The binder in this run covered a patch of the STAS/SEC14 domain-containing protein from Chryseolinea soli where several loops met the ends of helices. The loops offered exposed backbone for hydrogen bonding, set among threonines, acidic side chains and a few hydrophobic ones.

The target sequence was: MQLFFETDYIIISYDKANQVLVGKWKIAPTSAEFREGMNSLIAAMEHFKTGKILTDTTYLGTIHPNDQRWSATEWKQRATKVGYSKIAIIIPADVFTQMAVEDTINQLESPLLFAYFNNTEDAIDWIK

The starting design, a 78-residue minibinder that faced this surface with its second and third helices, was: MPRRRRLSEEVRAYFRRALEEGIPELDDFNLLLRVYYRREDRSPEDKRLFRAGERAYYIYYKRGEEAAEAILREALRR

Here is the predicted structure of the unmutated complex.
Amino acid sequence: MQLFFETDYIIISYDKANQVLVGKWKIAPTSAEFREGMNSLIAAMEHFKTGKILTDTTYLGTIHPNDQRWSATEWKQRATKVGYSKIAIIIPADVFTQMAVEDTINQLESPLLFAYFNNTEDAIDWIK
Amino acid sequence: MPRRRRLSEEVRAYFRRALEEGIPELDDFNLLLRVYYRREDRSPEDKRLFRAGERAYYIYYKRGEEAAEAILREALRR
């Protein structure tokens, strides 16, 4: 893997074999840190010419609705212009299991844009 | 004597303050969550409390403060 960007709160690398950006949130970010990390993912997509993102959000925590809306609107519009196509989101296994028990995951449609996983192997299989 | 408080005690104090003074900004809770993930001695109680806090903030934004406070009160009962 080739390192692209690293701060105290996110590391972004490129997996050349699978042509996937790999982002790992190292700590739960503030709102400002979250937006900076998301913008760095856009820069990485442009640099490596890939639209596929695998993010490990184990430590990410809750995201403010304003930042969720910004991600779904401004970020997504800018990301699409540089080739964004898919995001695989790795969440903690206990959160994933609880969602499945509540029948939330089983009712989710998995649109071509994103999907949730509790391990890297399944995420890679889906995104490649 | 211990020089370091148990993380669960810090989270419970955070929840009590939130119930007494209003739910703090999300950044404040996420800063506390950073401590949890850096600890090697995370207990089942630590995990339960942090998950309750995450759920409380999620519900706070969807349904408002009273619904979130109910989650915090339930978490403190245990």

All structures and binding outcomes here are computer predictions, not measurements. Each variant was built from the best design so far, the current lead, and compared with it.

The first mutation, R34A, trimmed an arginine in the binder's second helix. Arg34 had rested against the target's Ile27 and Ala28, hydrogen-bonded to the Ala28 backbone and formed a salt bridge with Glu33. The change sharply weakened predicted affinity. No reliable binding position emerged, probably because a methyl group could replace neither the reach nor the charge of arginine.

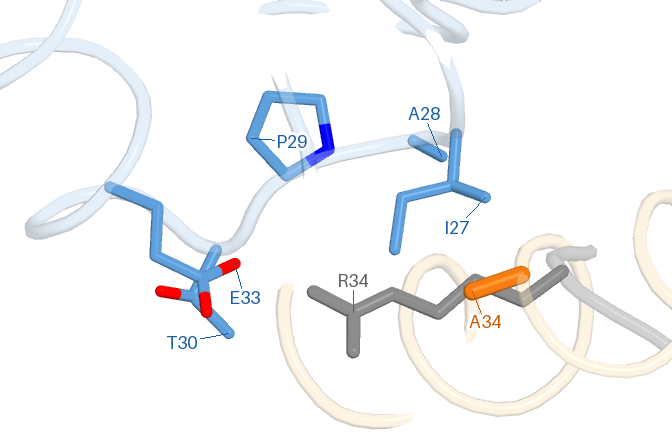
R34A near target Ile27, Ala28, Pro29, Thr30 and Glu33, with the old side chain gray, the new one orange and target residues blue. Each close-up shows one of several predicted models, with close polar atoms joined by dashes; only those that persist from model to model count as bonds in the text.

One turn along, Y37F removed the hydroxyl from the binder's Tyr37, which had hydrogen-bonded to the backbone of target Thr58 and leaned on Tyr59. This made for a worse predicted binder. The ring still met Tyr59, but the hydrogen bond was gone, suggesting that the hydroxyl made a contribution of its own.

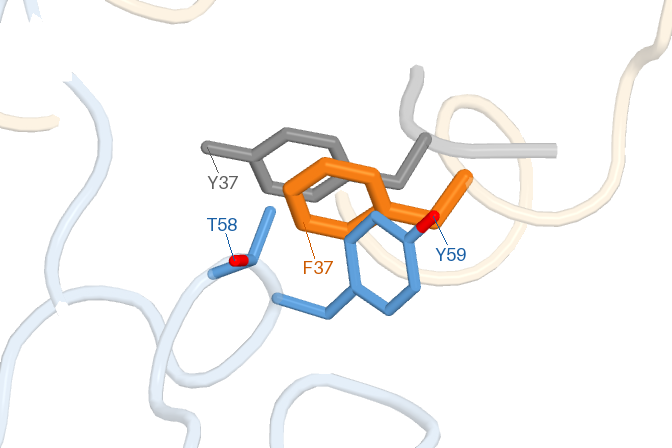
Y37F beside target Thr58 and Tyr59.

D27N swapped an acid for an amide early in the second helix, where Asp27 had sat against target Thr30 and hydrogen-bonded to the Ser31 backbone. Next to the current lead, the variant was computed to be worse. Asn27 only grazed those two residues. A charged carboxylate is generally a stronger acceptor for a backbone NH, which may explain the difference.

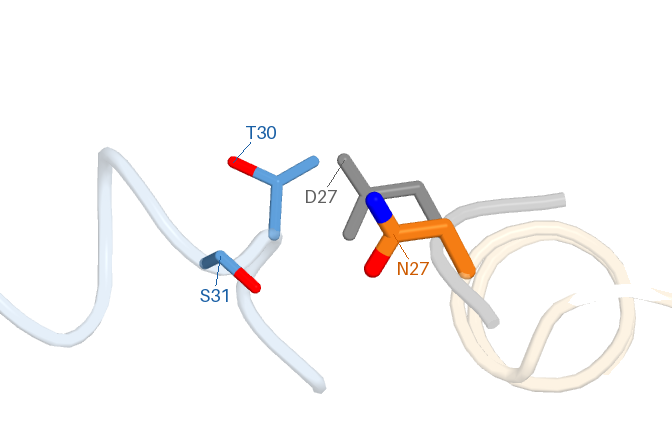
D27N beside target Thr30 and Ser31.

D27L replaced the same aspartate, the partner of target Thr30 and Ser31, with a hydrophobic side chain of similar shape. The predicted verdict was a large loss. The binder could not be placed with confidence, plausibly because leucine offered the exposed backbone no acceptor at all.

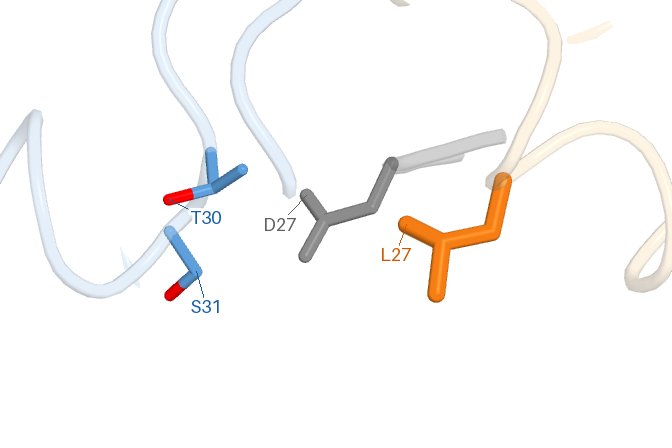
D27L laid onto the earlier design's pose, with target Thr30 and Ser31.

In the binder's third helix, E54H changed a glutamate that had only brushed target Gly61 and Thr62. Predicted affinity improved, and this variant became the current lead. His54 lay against target Asp94 and hydrogen-bonded to Thr97. Elsewhere, the binder's Asn30 gained a hydrogen bond to the backbone of target Pro29, and its Leu31 and Arg55 reached target Thr30 and Phe96, respectively. In exchange, binder Tyr37 lost its bond to target Thr58, and binder Lys47 and Arg51 lost their salt bridges to Asp94. Replacing a negative charge near that target aspartate with a polar ring probably let the helix settle more comfortably.

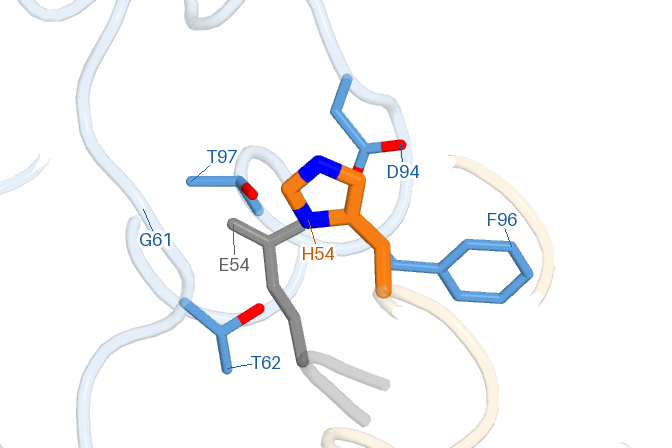
E54H among target Gly61, Thr62, Asp94, Phe96 and Thr97.

R51M altered the third helix's Arg51, by then only skimming target Asp94 and Phe96. It made for an essentially unchanged binder in the prediction and was not kept. Met51 lightly touched target Asp94 and Val95. Nearby contacts shuffled, with binder His54 trading target Asp94 and Thr97 for Gly61 and Thr62. The charge at position 51 apparently mattered little.

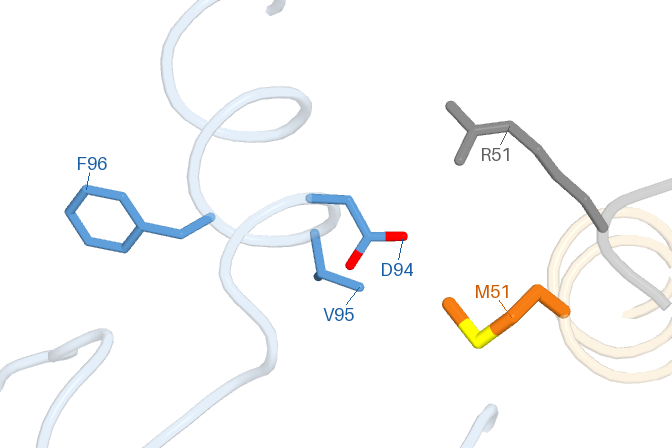
R51M near target Asp94, Val95 and Phe96.

H54F put a nonpolar ring in place of the binder's His54, which had contacted target Asp94 and hydrogen-bonded to Thr97. The modelled result was far worse than the current lead. There was no convincing docked arrangement. Phenylalanine is larger and lacks histidine's nitrogens, so it likely made a poor neighbor for these polar groups.

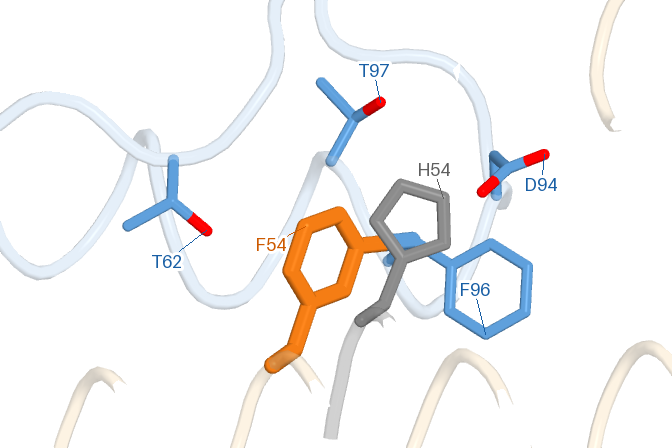
H54F with target Thr62, Asp94, Phe96 and Thr97.

Farther along the third helix, Y61R replaced a tyrosine that had lain against target His64 and Pro65. The computed verdict was a heavy loss. The complex became uncertain, perhaps because a flexible, charged side chain could not reproduce the broad aromatic face that had met those two rings.

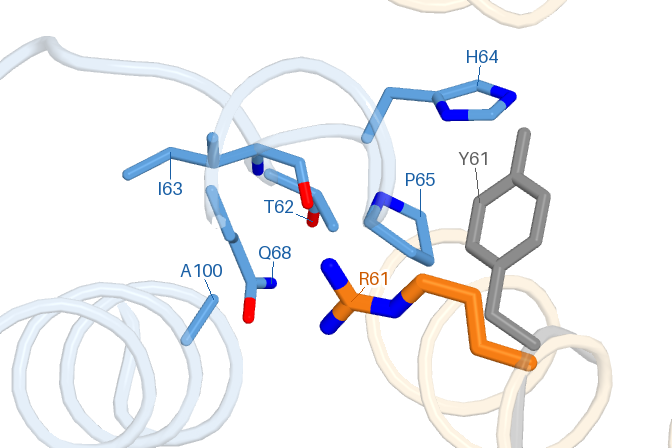
Y61R laid onto the earlier design's pose, with target Thr62, Ile63, His64, Pro65, Gln68 and Ala100.

N30L removed the amide from the second helix's Asn30, which had touched target Ala28 and hydrogen-bonded to the Pro29 backbone. Expected affinity fell steeply. No dependable pose was found. Leucine is close to asparagine in size, so the likely cost was covering a polar backbone group while leaving it without a partner.

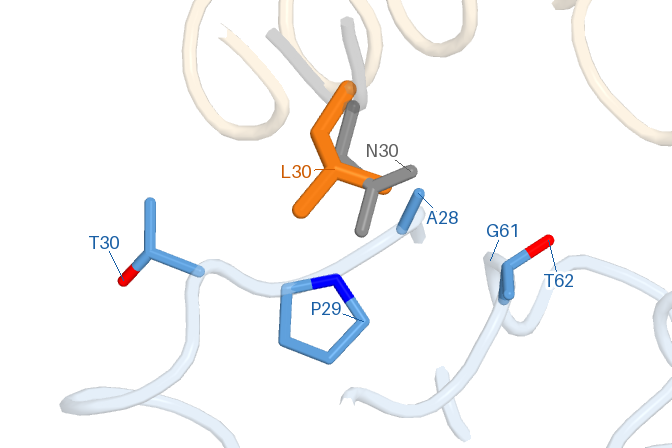
N30L laid onto the earlier design's pose, with target Ala28, Pro29, Thr30, Gly61 and Thr62.

L26N made the reverse exchange one turn earlier, where the binder's Leu26 had nestled against target Thr62, Ile63 and His64. This made for a far better predicted binder, and the current lead now carried both L26N and E54H. Asn26 hydrogen-bonded to Thr62 and stayed against His64. Binder Phe29 also met Thr62, while binder Asn30 added a hydrogen bond to it and a contact with target Gly61. The binder's Leu31 and His54 gave up their links to target Thr30 and Thr97, respectively. The small amide seems to have drawn the helix into a closer polar fit around Thr62.

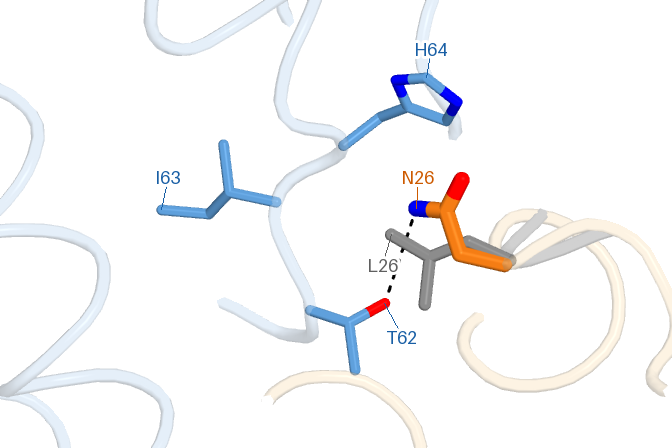
L26N beside target Thr62, Ile63 and His64.

N26F then exchanged that asparagine, with its bond to target Thr62 and contact with His64, for an aromatic residue. Against the current lead, the prediction was far worse. The binder had no well-defined position, which would fit a ring that both removed the hydrogen bond and crowded the loop.

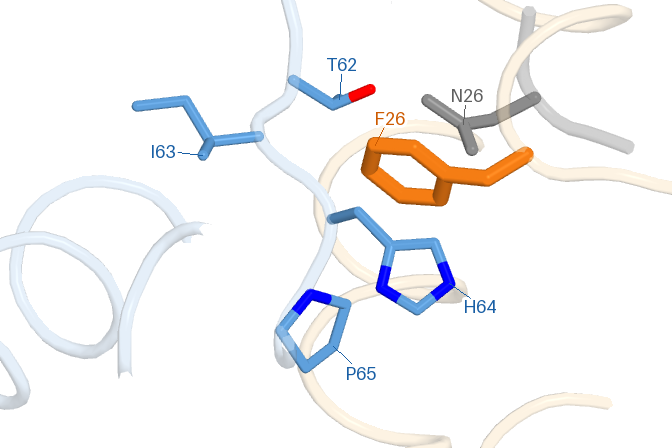
N26F with target Thr62, Ile63, His64 and Pro65.

N30W introduced tryptophan at the binder's Asn30, which by then touched target Ala28, Gly61 and Thr62 and hydrogen-bonded to the Pro29 backbone and to both the backbone and side chain of Thr62. The predicted verdict was a large loss. No trustworthy complex formed. An indole was probably too bulky for this space between two loops, and unable to copy the amide's bonds.

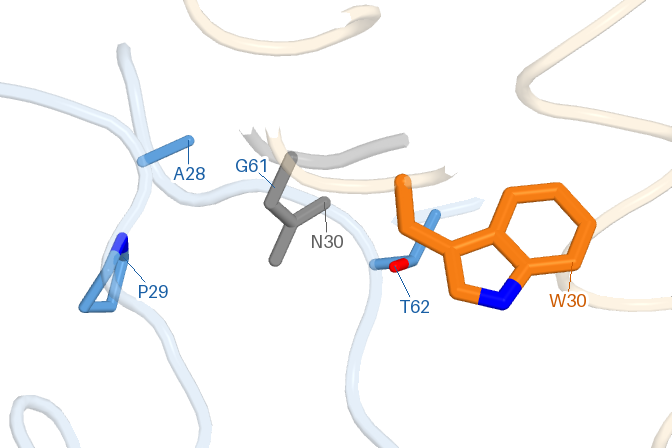
N30W laid onto the earlier design's pose, with target Ala28, Pro29, Gly61 and Thr62.

K62H changed a third-helix lysine that had formed a salt bridge with target Asp103. Modelled affinity dropped sharply. The binder's placement was left unresolved. Histidine is shorter and mostly uncharged at neutral pH, so it presumably could not maintain the pairing.

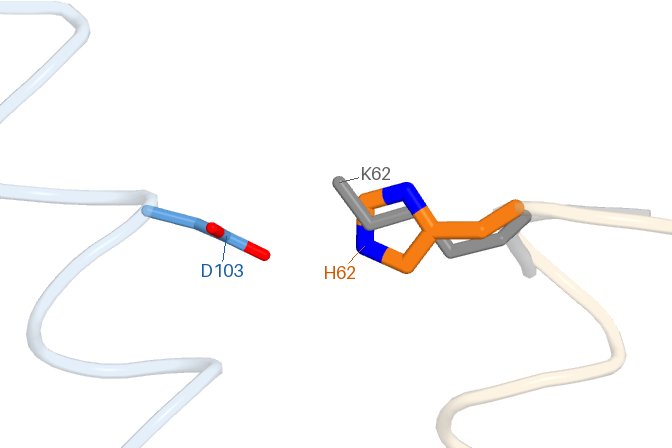
K62H laid onto the earlier design's pose, with target Asp103.

N26D gave a negative charge to the binder's Asn26, the partner of target Thr62 and His64, with hardly any change in shape. It made for a much worse predicted binder. Asp26 held no consistent contact, and binder Asn30 no longer packed against Thr62, although binder Glu25 gained a hydrogen bond to His64. The site may need the amide's ability to donate a hydrogen bond, or may be unable to accommodate a charge.

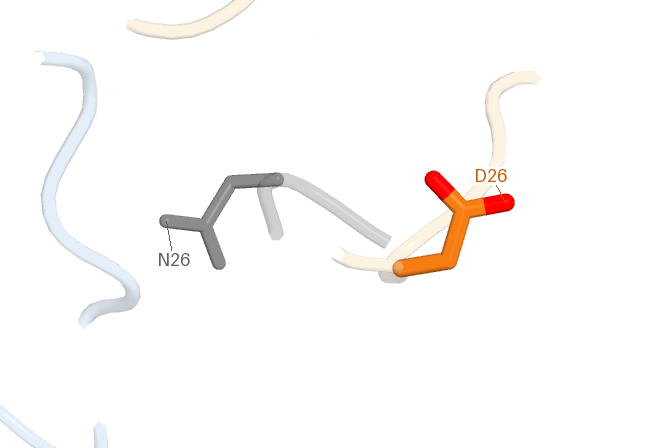
N26D, with the old binder laid onto the new pose and no target residue close enough to draw.

Y61M offered a flexible hydrophobic chain where the binder's Tyr61 had met target His64 and Pro65. It was computed to be far worse than the current lead. The binder shifted, and Met61 touched target Gln68 instead. New contacts appeared, including a salt bridge from binder Arg51 to target Asp94, but the binder's Asn30 and Tyr37 both lost packing. Together with the arginine result, this suggested that the ring helped hold the whole binder in register.

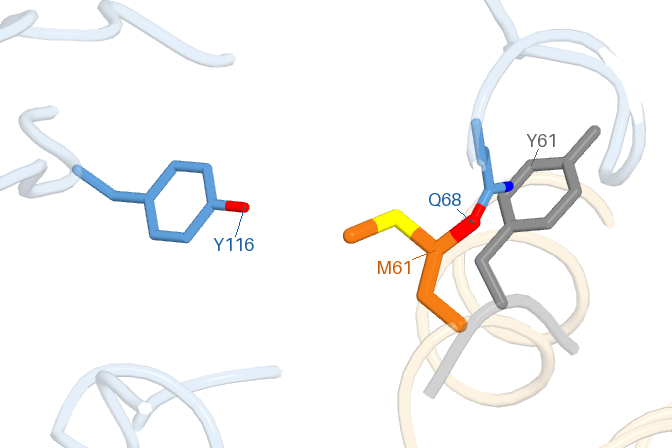
Y61M, with the old binder laid onto the new pose, near target Gln68 and Tyr116.

N30S shortened the binder's Asn30 while keeping it polar, at the spot where it had bridged target Ala28 and Pro29 on one loop and Gly61 and Thr62 on another. The modelled verdict was a major loss. Ser30 kept only the Ala28 contact and the Pro29 backbone bond, and the binder's Tyr37 and His54 shed contacts too. Serine was apparently too short to span both loops.

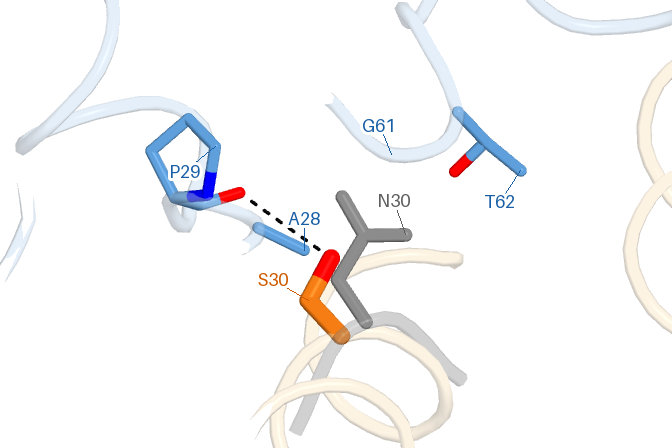
N30S among target Ala28, Pro29, Gly61 and Thr62.

E25D shortened a glutamate in the binder loop before the second helix, where it had made only glancing contact with target His64. Predicted affinity stayed about the same, and the current lead was retained. Asp25 touched His64 just as lightly, consistent with a position at the rim of the interface.

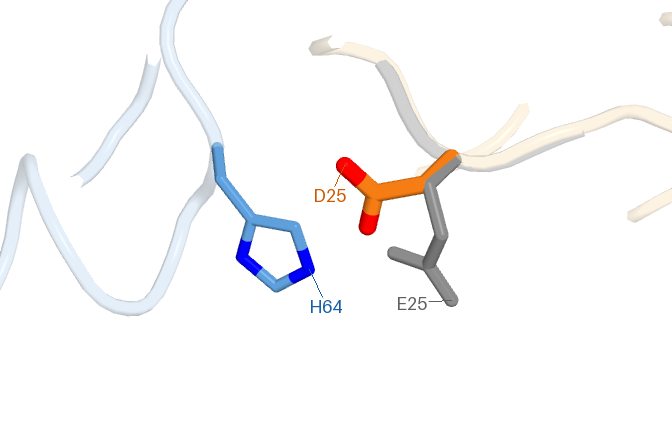
E25D near target His64.

Y37V placed a small branched residue at the binder's Tyr37, which in the current lead rested on target Tyr59 and Ala93. This made for a far worse binder in the prediction. No clear binding mode remained, most likely because valine could not reach the surfaces that the ring had covered.

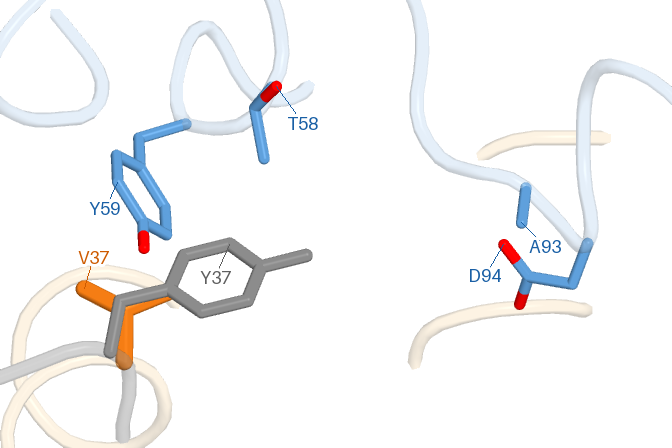
Y37V with target Thr58, Tyr59, Ala93 and Asp94.

H54K brought a positive charge to the binder's His54, which at this stage hydrogen-bonded to target Asp94 and packed against both it and Phe96. The computed result was far worse than the current lead. Lys54 formed a salt bridge with Asp94 but did not retain the Phe96 contact. Binder Tyr37 also lost target Ala93, while binder Asp27 gained packing with target Ser31. Complementary charge seemingly could not substitute for the fit of a compact polar ring.

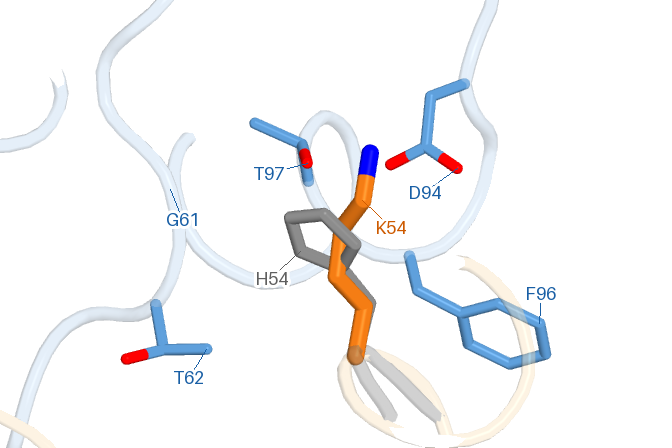
H54K among target Gly61, Thr62, Asp94, Phe96 and Thr97.

The best design overall carried L26N and E54H, had a confidently modelled interface and was predicted to bind far better than the start. Its sequence was: MPRRRRLSEEVRAYFRRALEEGIPENDDFNLLLRVYYRREDRSPEDKRLFRAGHRAYYIYYKRGEEAAEAILREALRR

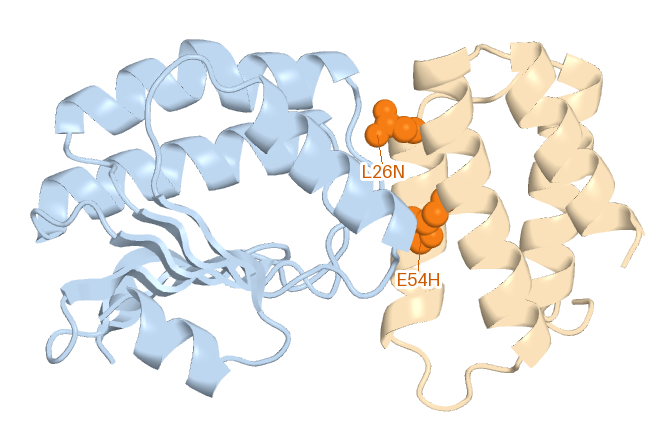
The whole final complex, with the target pale blue, the binder pale orange and the side chains that differ from the start as orange spheres.

For this target, the predictions favored a second helix that met the loops with closely matched polar groups. That meant asparagine at binder positions 26 and 30 around target Thr62, aspartate at 27 for the backbone of target Ser31, and arginine at 34 for target Ala28 and Glu33. Binder position 37 did best with tyrosine, whose reach and, at least in the starting design, hydroxyl both appeared to count.

On the third helix, the predictions favored histidine at 54 beside target Asp94 and Phe96, tyrosine at 61 against target His64 and Pro65, and lysine at 62 opposite target Asp103. The binder's Tyr58 also covered target Phe96, Met99, Ala100 and Asp103, though no variant tested it. Binder positions 25 and 51 each tolerated the one substitution tried.

The predictions argued against hydrophobic or bulky replacements at binder positions 26, 27, 30 and 54, against an acid at 26 or a charged residue at 54, against shortening 30, 34, 37 or 62, and against giving up the ring at 61. Across this surface, they favored side chains that had both the right length and the right hydrogen-bonding chemistry.